The target is the RNA-binding protein KhpA from Candidatus Levybacteria, and the binder is a nanobody. Residues are numbered sequentially along each chain shown.

Target sequence: MKDKLVTLVKSIVEQEDKVEVEESSEGGVVNLTIKVDPEEIGKVIGKGGKVIKSLRNVMKIAAMKQNIKVFVNLAENPQ
Starting nanobody: QVQLVESGGGLVQPGRSLRLSCAASGYLFRYWNMAWYRQAPGKQRELVASIDFDGDTAYADSVKGRFTISRDNGKNTVYLQMNSLKPEDTAVYYCNVNMSEYWGQGTQVTVSS

A model of the two together, with the target as the first chain:
Amino acid sequence: MKDKLVTLVKSIVEQEDKVEVEESSEGGVVNLTIKVDPEEIGKVIGKGGKVIKSLRNVMKIAAMKQNIKVFVNLAENPQ
Amino acid sequence: QVQLVESGGGLVQPGRSLRLSCAASGYLFRYWNMAWYRQAPGKQRELVASIDFDGDTAYADSVKGRFTISRDNGKNTVYLQMNSLKPEDTAVYYCNVNMSEYWGQGTQVTVSS
């Protein structure tokens, strides 16, 4: 799951070397947390959230093949 | 810029209900995933319930059927409705954003006769 999401995010941003995805599993849910250069968070969200919603939908479809539930998080420093 | 304020905790008898609220400030709230965690004395903090930005939810096995997480993006608020409370639900409850390491002060829930 994590490697697929890394690949997708790298195709969206310029600073590919700053892309990280953290994976954790709790209560039967796999959480994938995207980290990117803070200046490129807007690219990952996209207009009206279209990019992040597309990433979420693709990852949910991939997770269904493995009978798991996935949440895609976008790491944003709440400062 | 971002603040998380938990409220709604208290002392209640077993079998009763409480509703926790987490008020969040921030212009990107509708893109945030939110969660409730709890920590009982002498135990590690554990995930209780989570809700993604589209409203999909997940629950720990110990609370399924009793607790309901929900969100109101218009009020930048996430809720935890806790029904059929048990003494083992006694803990400090924390809300969390985007699986971050950023934690508020929490709200105490005590279930006792």

The structures and the binding outcomes described here all come from a structure prediction model, not from laboratory measurement.

What happens when D56, in the second binding loop (CDR2) of the starting design, becomes serine: D56S?

Result: The mutant ranks far lower, and the starting design remains the current lead. There, D56 forms salt bridges with the target's K60 and K69 and packs against F71. With S56 the model settles on no reliable placement, so no new contacts can be read. Serine is small and uncharged, so the likely problem is that two target lysines lose their acidic partner.

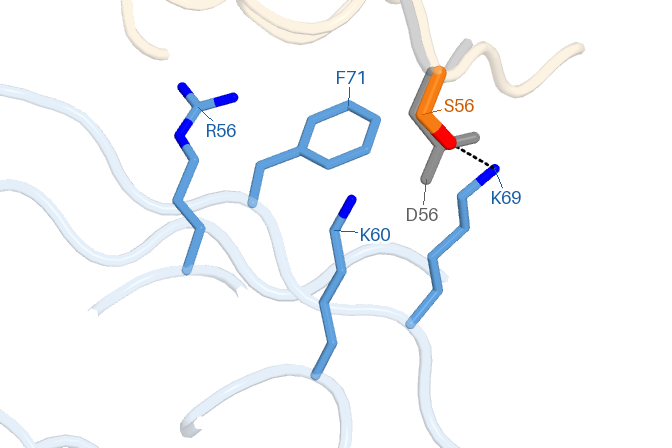
D56S in close-up, with the old side chain in gray, the new one in orange and the target's R56, K60, K69 and F71 in blue. Only one of the repeated predictions is pictured each time, with dashes for its possible hydrogen bonds; the text goes by what most predictions agree on, which may be fewer bonds.

D52 is also in CDR2. What does a greasy side chain do there, in D52V?

Result: This mutant also ranks far lower, and the lead is unchanged. D52 makes salt bridges with the target's R56 and K60 and rests on F71. V52 gives no dependable pose. Valine could still touch F71, but it cannot answer two positive charges, which probably matters more.

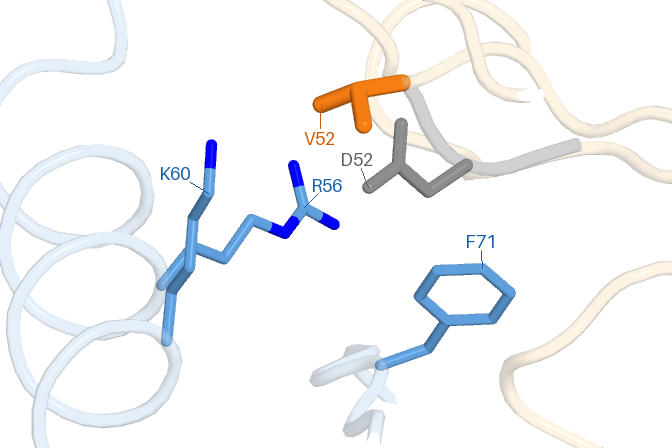
D52V in close-up, with the target's R56, K60 and F71.

D54, another CDR2 acid, packs against the target's R56 and forms a salt bridge with it. What if the acid stays but the side chain grows longer, as in D54E?

Result: The modelled interface improves by a large margin, and D54E becomes the current lead. E54 now packs on both K53 and R56 of the target, although the salt bridge to R56 is no longer listed. Elsewhere, N98 gains packing on N73, Q1 loses its contact with Q79, and the binder's R30 comes near K53, a pairing of like charges. A plausible reading is that the longer acid suits a patch with two positive residues, but the contacts alone don't account for so large a gain.

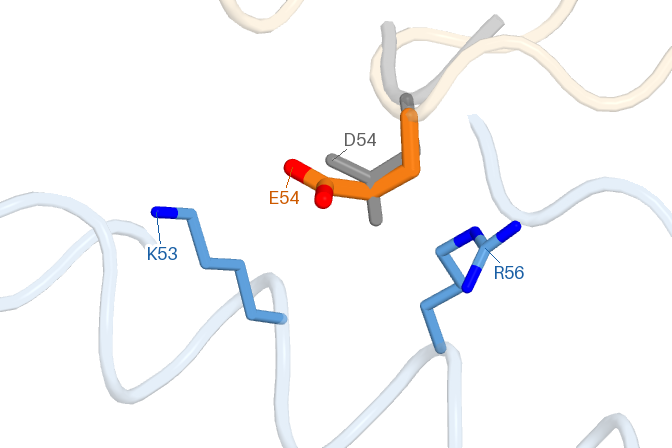
D54E in close-up, with the target's K53 and R56.

Y102 is in CDR3, the third binding loop, and has no steady contact with the target. Does Y102H change anything?

Result: The mutant ranks level with the current lead, which stays in place. H102 has no steady contact either. Swapping one side chain for another where neither engages the target would be expected to matter little.

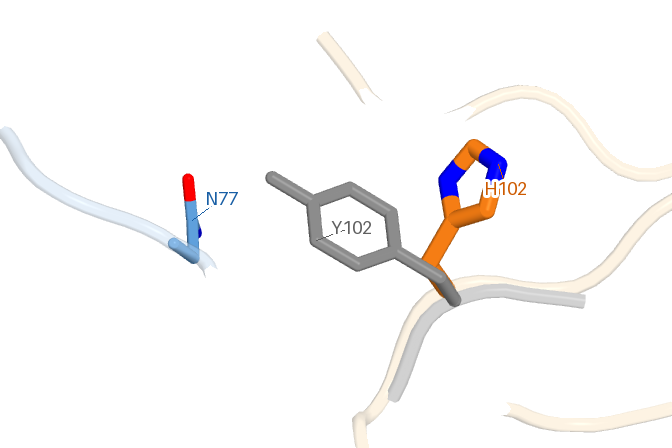
Y102H in close-up, with the target's N77.

Y59, late in CDR2, only grazes the target's G27. What does a positive charge do there, in Y59K?

Result: There is no real change in rank, and the lead is kept. K59 grazes G27 just as lightly, while N98 picks up packing on L74. The position seems too marginal for its side chain to count for much.

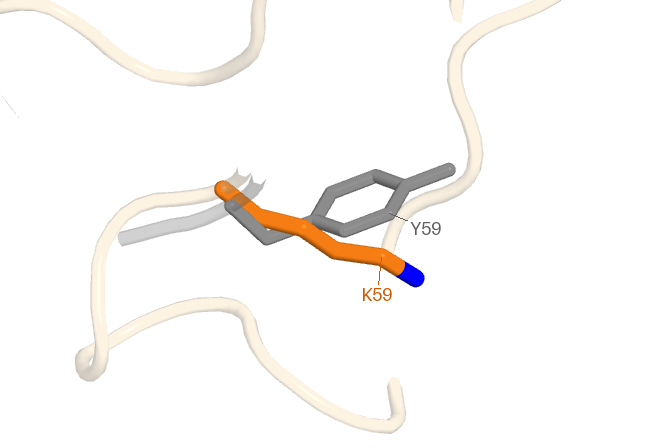
Y59K in close-up, where no target residue is close enough to be drawn.

T57 in CDR2 offers its backbone, not its side chain, to a hydrogen bond with the target's K69. Can the position take a large aromatic group, T57W?

Result: It can, with the mutant ranking about equal to the current lead, which is not replaced. The backbone hydrogen bond to K69 survives. Since the listed contact doesn't use the side chain, its identity probably matters little.

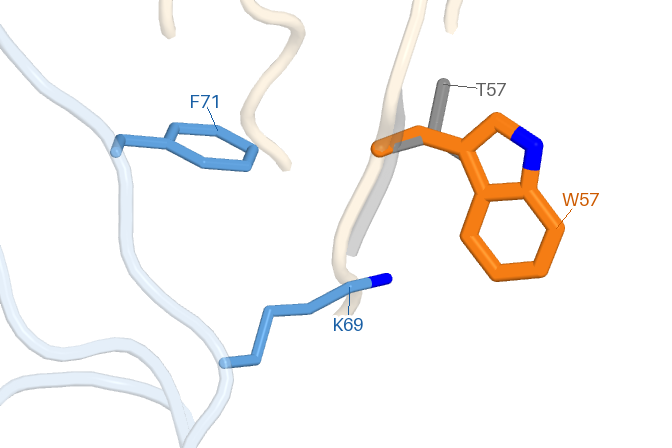
T57W in close-up, with the target's K69 and F71.

F53, in CDR2, packs against the target's I52, K53 and R56. What does adding a hydroxyl do, in F53Y?

Result: The mutant ranks lower, so the current lead stands. Y53 keeps its packing on R56 but loses I52 and K53. Y37, a framework residue, also loses its hydrogen bond and packing with E26. New backbone hydrogen bonds from Y31 to R56 and from L47 to E26, along with L47 packing on G27, don't make up the difference. The more polar ring may suit the spot beside I52 less well.

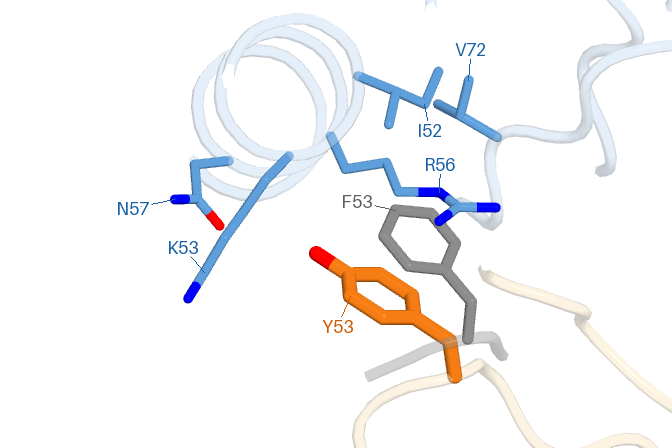
F53Y in close-up, with the target's I52, K53, R56, N57 and V72.

How does position 102 respond to a flexible polar side chain, Y102Q?

Result: The outcome is essentially unchanged, and the lead stays. Y102 has no steady contact, and Q102 makes only a slight one with the target's N77. One faint touch is apparently too little to shift the prediction.

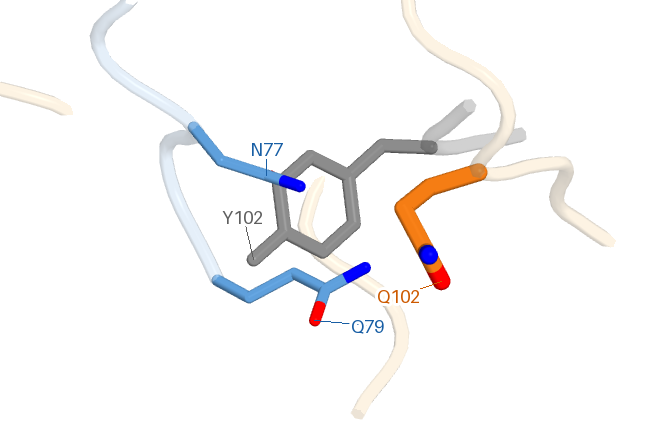
Y102Q in close-up, with the target's N77 and Q79.

In the current lead, D52 still bridges the target's R56 and K60 and packs on R56 and F71. Does it tolerate the longer acid, D52E?

Result: It does not, as the mutant ranks far lower and is not carried forward. The model finds no trustworthy pose, so the fate of each contact is unknown. Because glutamate keeps the negative charge, the extra length is the likely difficulty.

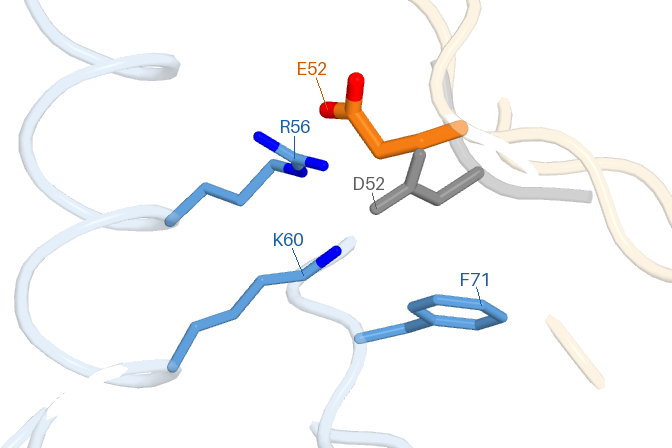
D52E in close-up, with the target's R56, K60 and F71.

What about a small, greasy side chain at position 102, Y102V?

Result: The rank barely moves, and the current lead is retained. Neither Y102 nor V102 has a steady contact with the target. Polarity and size both seem unimportant at this site.

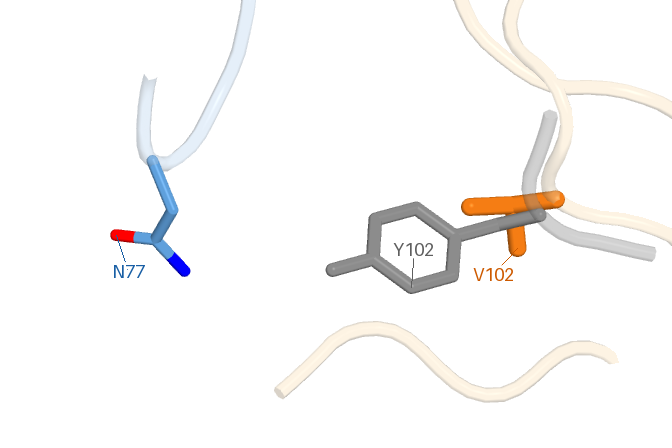
Y102V in close-up, with the target's N77.

Now two replacements arrive together, one in CDR2 and one in CDR3: D56Y + N98T. How does the pair fare?

Result: The modelled interface deteriorates severely, and the lead is kept. D56 gives up its salt bridges with K60 and K69 and its packing on F71, while Y56 packs only on R56. N98 had packed on N73 and hydrogen-bonded to the backbone of L74, whereas T98 merely brushes N31 and N73. D52 also loses its bridge to K60. M99 gains packing on E22, S24 and T33, without rescuing the mutant. Loss of the negative charge at 56 probably contributes, but the pair doesn't show how much each replacement costs.

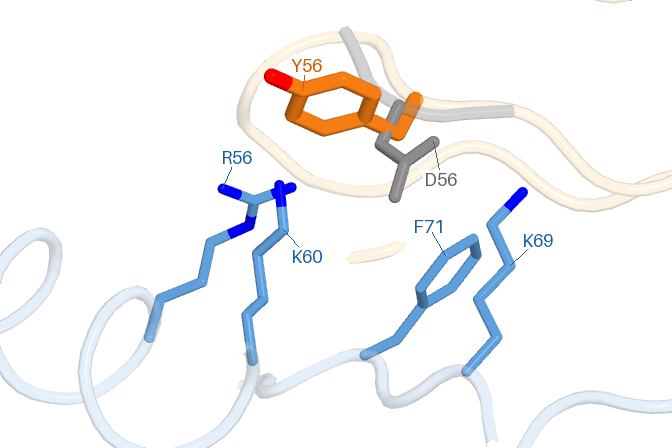
D56Y in close-up, with the target's R56, K60, K69 and F71.

What if two CDR2 acids turn basic at once, D52R + E54K?

Result: The mutant ranks far lower, and the current lead remains. Before the change, D52 bridges R56 and K60, and E54 packs on K53 and R56. Afterwards no reliable pose emerges. Positive side chains facing a positive patch should repel it, though the two effects can't be separated here.

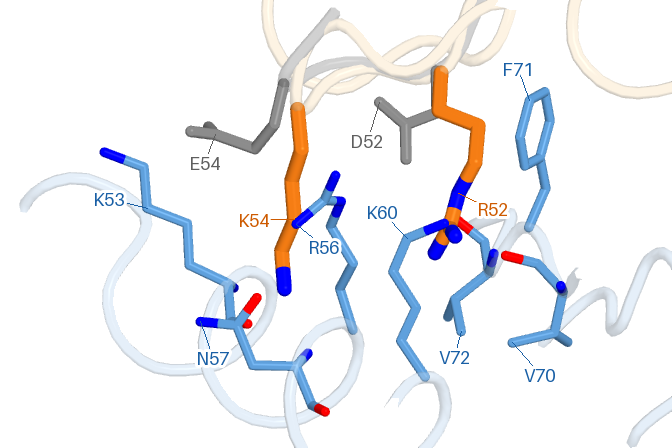
D52R + E54K in close-up, laid onto the earlier design's pose, with the target's K53, R56, N57, K60, V70, F71 and V72.

R30, in CDR1, the first binding loop, lies near the target's K53, like charge facing like. What happens if R30Y removes that charge while F53M replaces the CDR2 phenylalanine?

Result: The mutant ranks far lower, and the lead is unchanged. Y30 has no steady contact, and M53 keeps R56 but loses I52 and K53. L28 loses I45, W32 its hydrogen bond to E76, and Y37 its hydrogen bond to E26. Y31 and N33 gain hydrogen bonds to R56, and Y31 also packs on G48. Methionine lacks phenylalanine's aromatic ring, which may be part of the cost, but R30Y could share the blame.

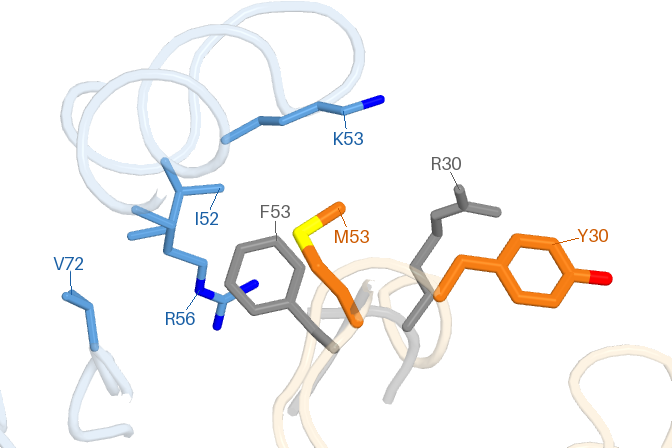
R30Y + F53M in close-up, with the target's I52, K53, R56 and V72.

N33, in CDR1, uses its side chain to hydrogen-bond with N73 and with the backbone of V72. What if that side chain is removed, N33G?

Result: The mutant ranks higher and becomes the current lead. G33 makes a backbone hydrogen bond to N73 instead. Around it, Y31 gains a backbone-to-backbone hydrogen bond with L74, L28 moves from I45 to L74, and W32 trades its E76 contacts for packing on N73. The smaller residue may let this loop sit differently, at the price of the old side-chain bonds.

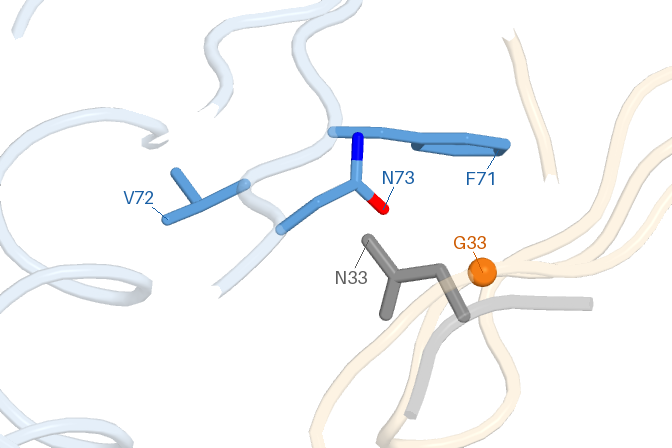
N33G in close-up, with the target's F71, V72 and N73.

G26, at the start of CDR1, has no steady contact with the target. What does the rigid residue proline do there, in G26P?

Result: The mutant ranks far lower, and the N33G lead stays. P26 touches nothing steadily either, but L28 loses L74, W32 loses N73, and R30 is no longer close to K53. The effect therefore looks indirect, perhaps because proline's stiffness disturbs the loop.

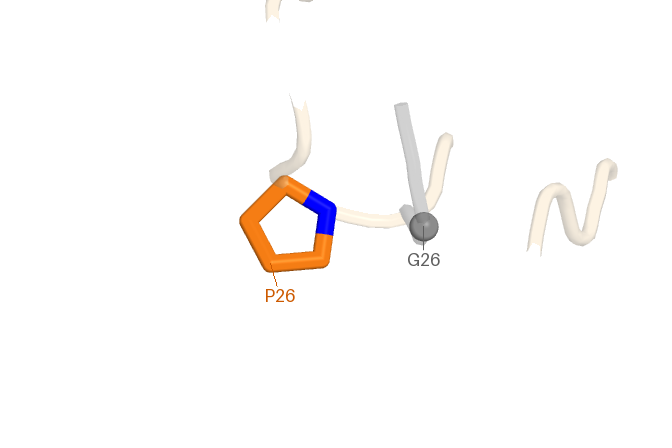
G26P in close-up, with the old binder laid onto the new pose and no target residue close enough to be drawn.

Last comes a pair from CDR1 and CDR2, W32R + T57S. What does it do to the current lead?

Result: The modelled interface improves, and the pair is carried forward. W32 packs on N73 and A75, while R32 keeps only N73. S57 preserves the backbone hydrogen bond to K69. Y27 gains a hydrogen bond to the backbone of E76, and M99 gains E22 and E23 but loses E26. L28 gives up L74 and E76. The contacts don't clearly explain the gain, nor do they say which replacement earns it.

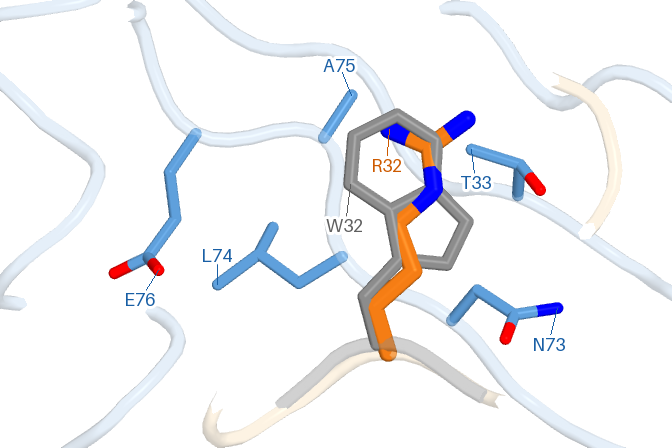
W32R in close-up, with the target's T33, N73, L74, A75 and E76.

The overall best is this last mutant, which carries N33G, W32R, D54E and T57S and is predicted to rank far above the starting design.

Final nanobody: QVQLVESGGGLVQPGRSLRLSCAASGYLFRYRGMAWYRQAPGKQRELVASIDFEGDSAYADSVKGRFTISRDNGKNTVYLQMNSLKPEDTAVYYCNVNMSEYWGQGTQVTVSS

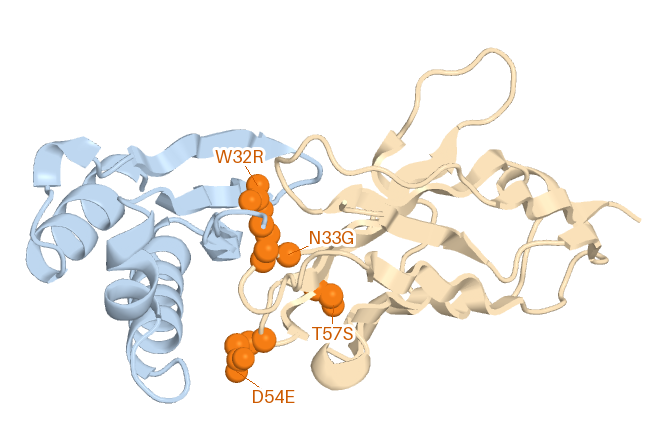
The whole final complex, with the target in pale blue, the binder in pale orange and the side chains that differ from the start as orange spheres.

What does this target want from a binder? Above all, the predictions favor acids in CDR2 facing its basic patch of K53, R56, K60 and K69. Position 52 wants aspartate specifically, since valine and even glutamate fail there. Position 56 also favors aspartate: serine fails alone, and tyrosine fails alongside N98T. Position 54 prefers the longer glutamate. Basic replacements at 52 and 54 fail as a pair and are best avoided.

Between these acids, position 53 favors phenylalanine, packed on I52, K53, R56 and V72. Tyrosine does worse, and methionine fails in a pair that leaves its own share uncertain.

In CDR1, glycine is favored at 33, and proline at 26 is to be avoided. Arginine at 32 is promising but was tested only with T57S. In CDR3, M99 packs along E22, E23, S24, N31 and T33, though it was never varied. Positions 57, 59 and 102 look permissive, so changes there are unlikely to gain much by themselves.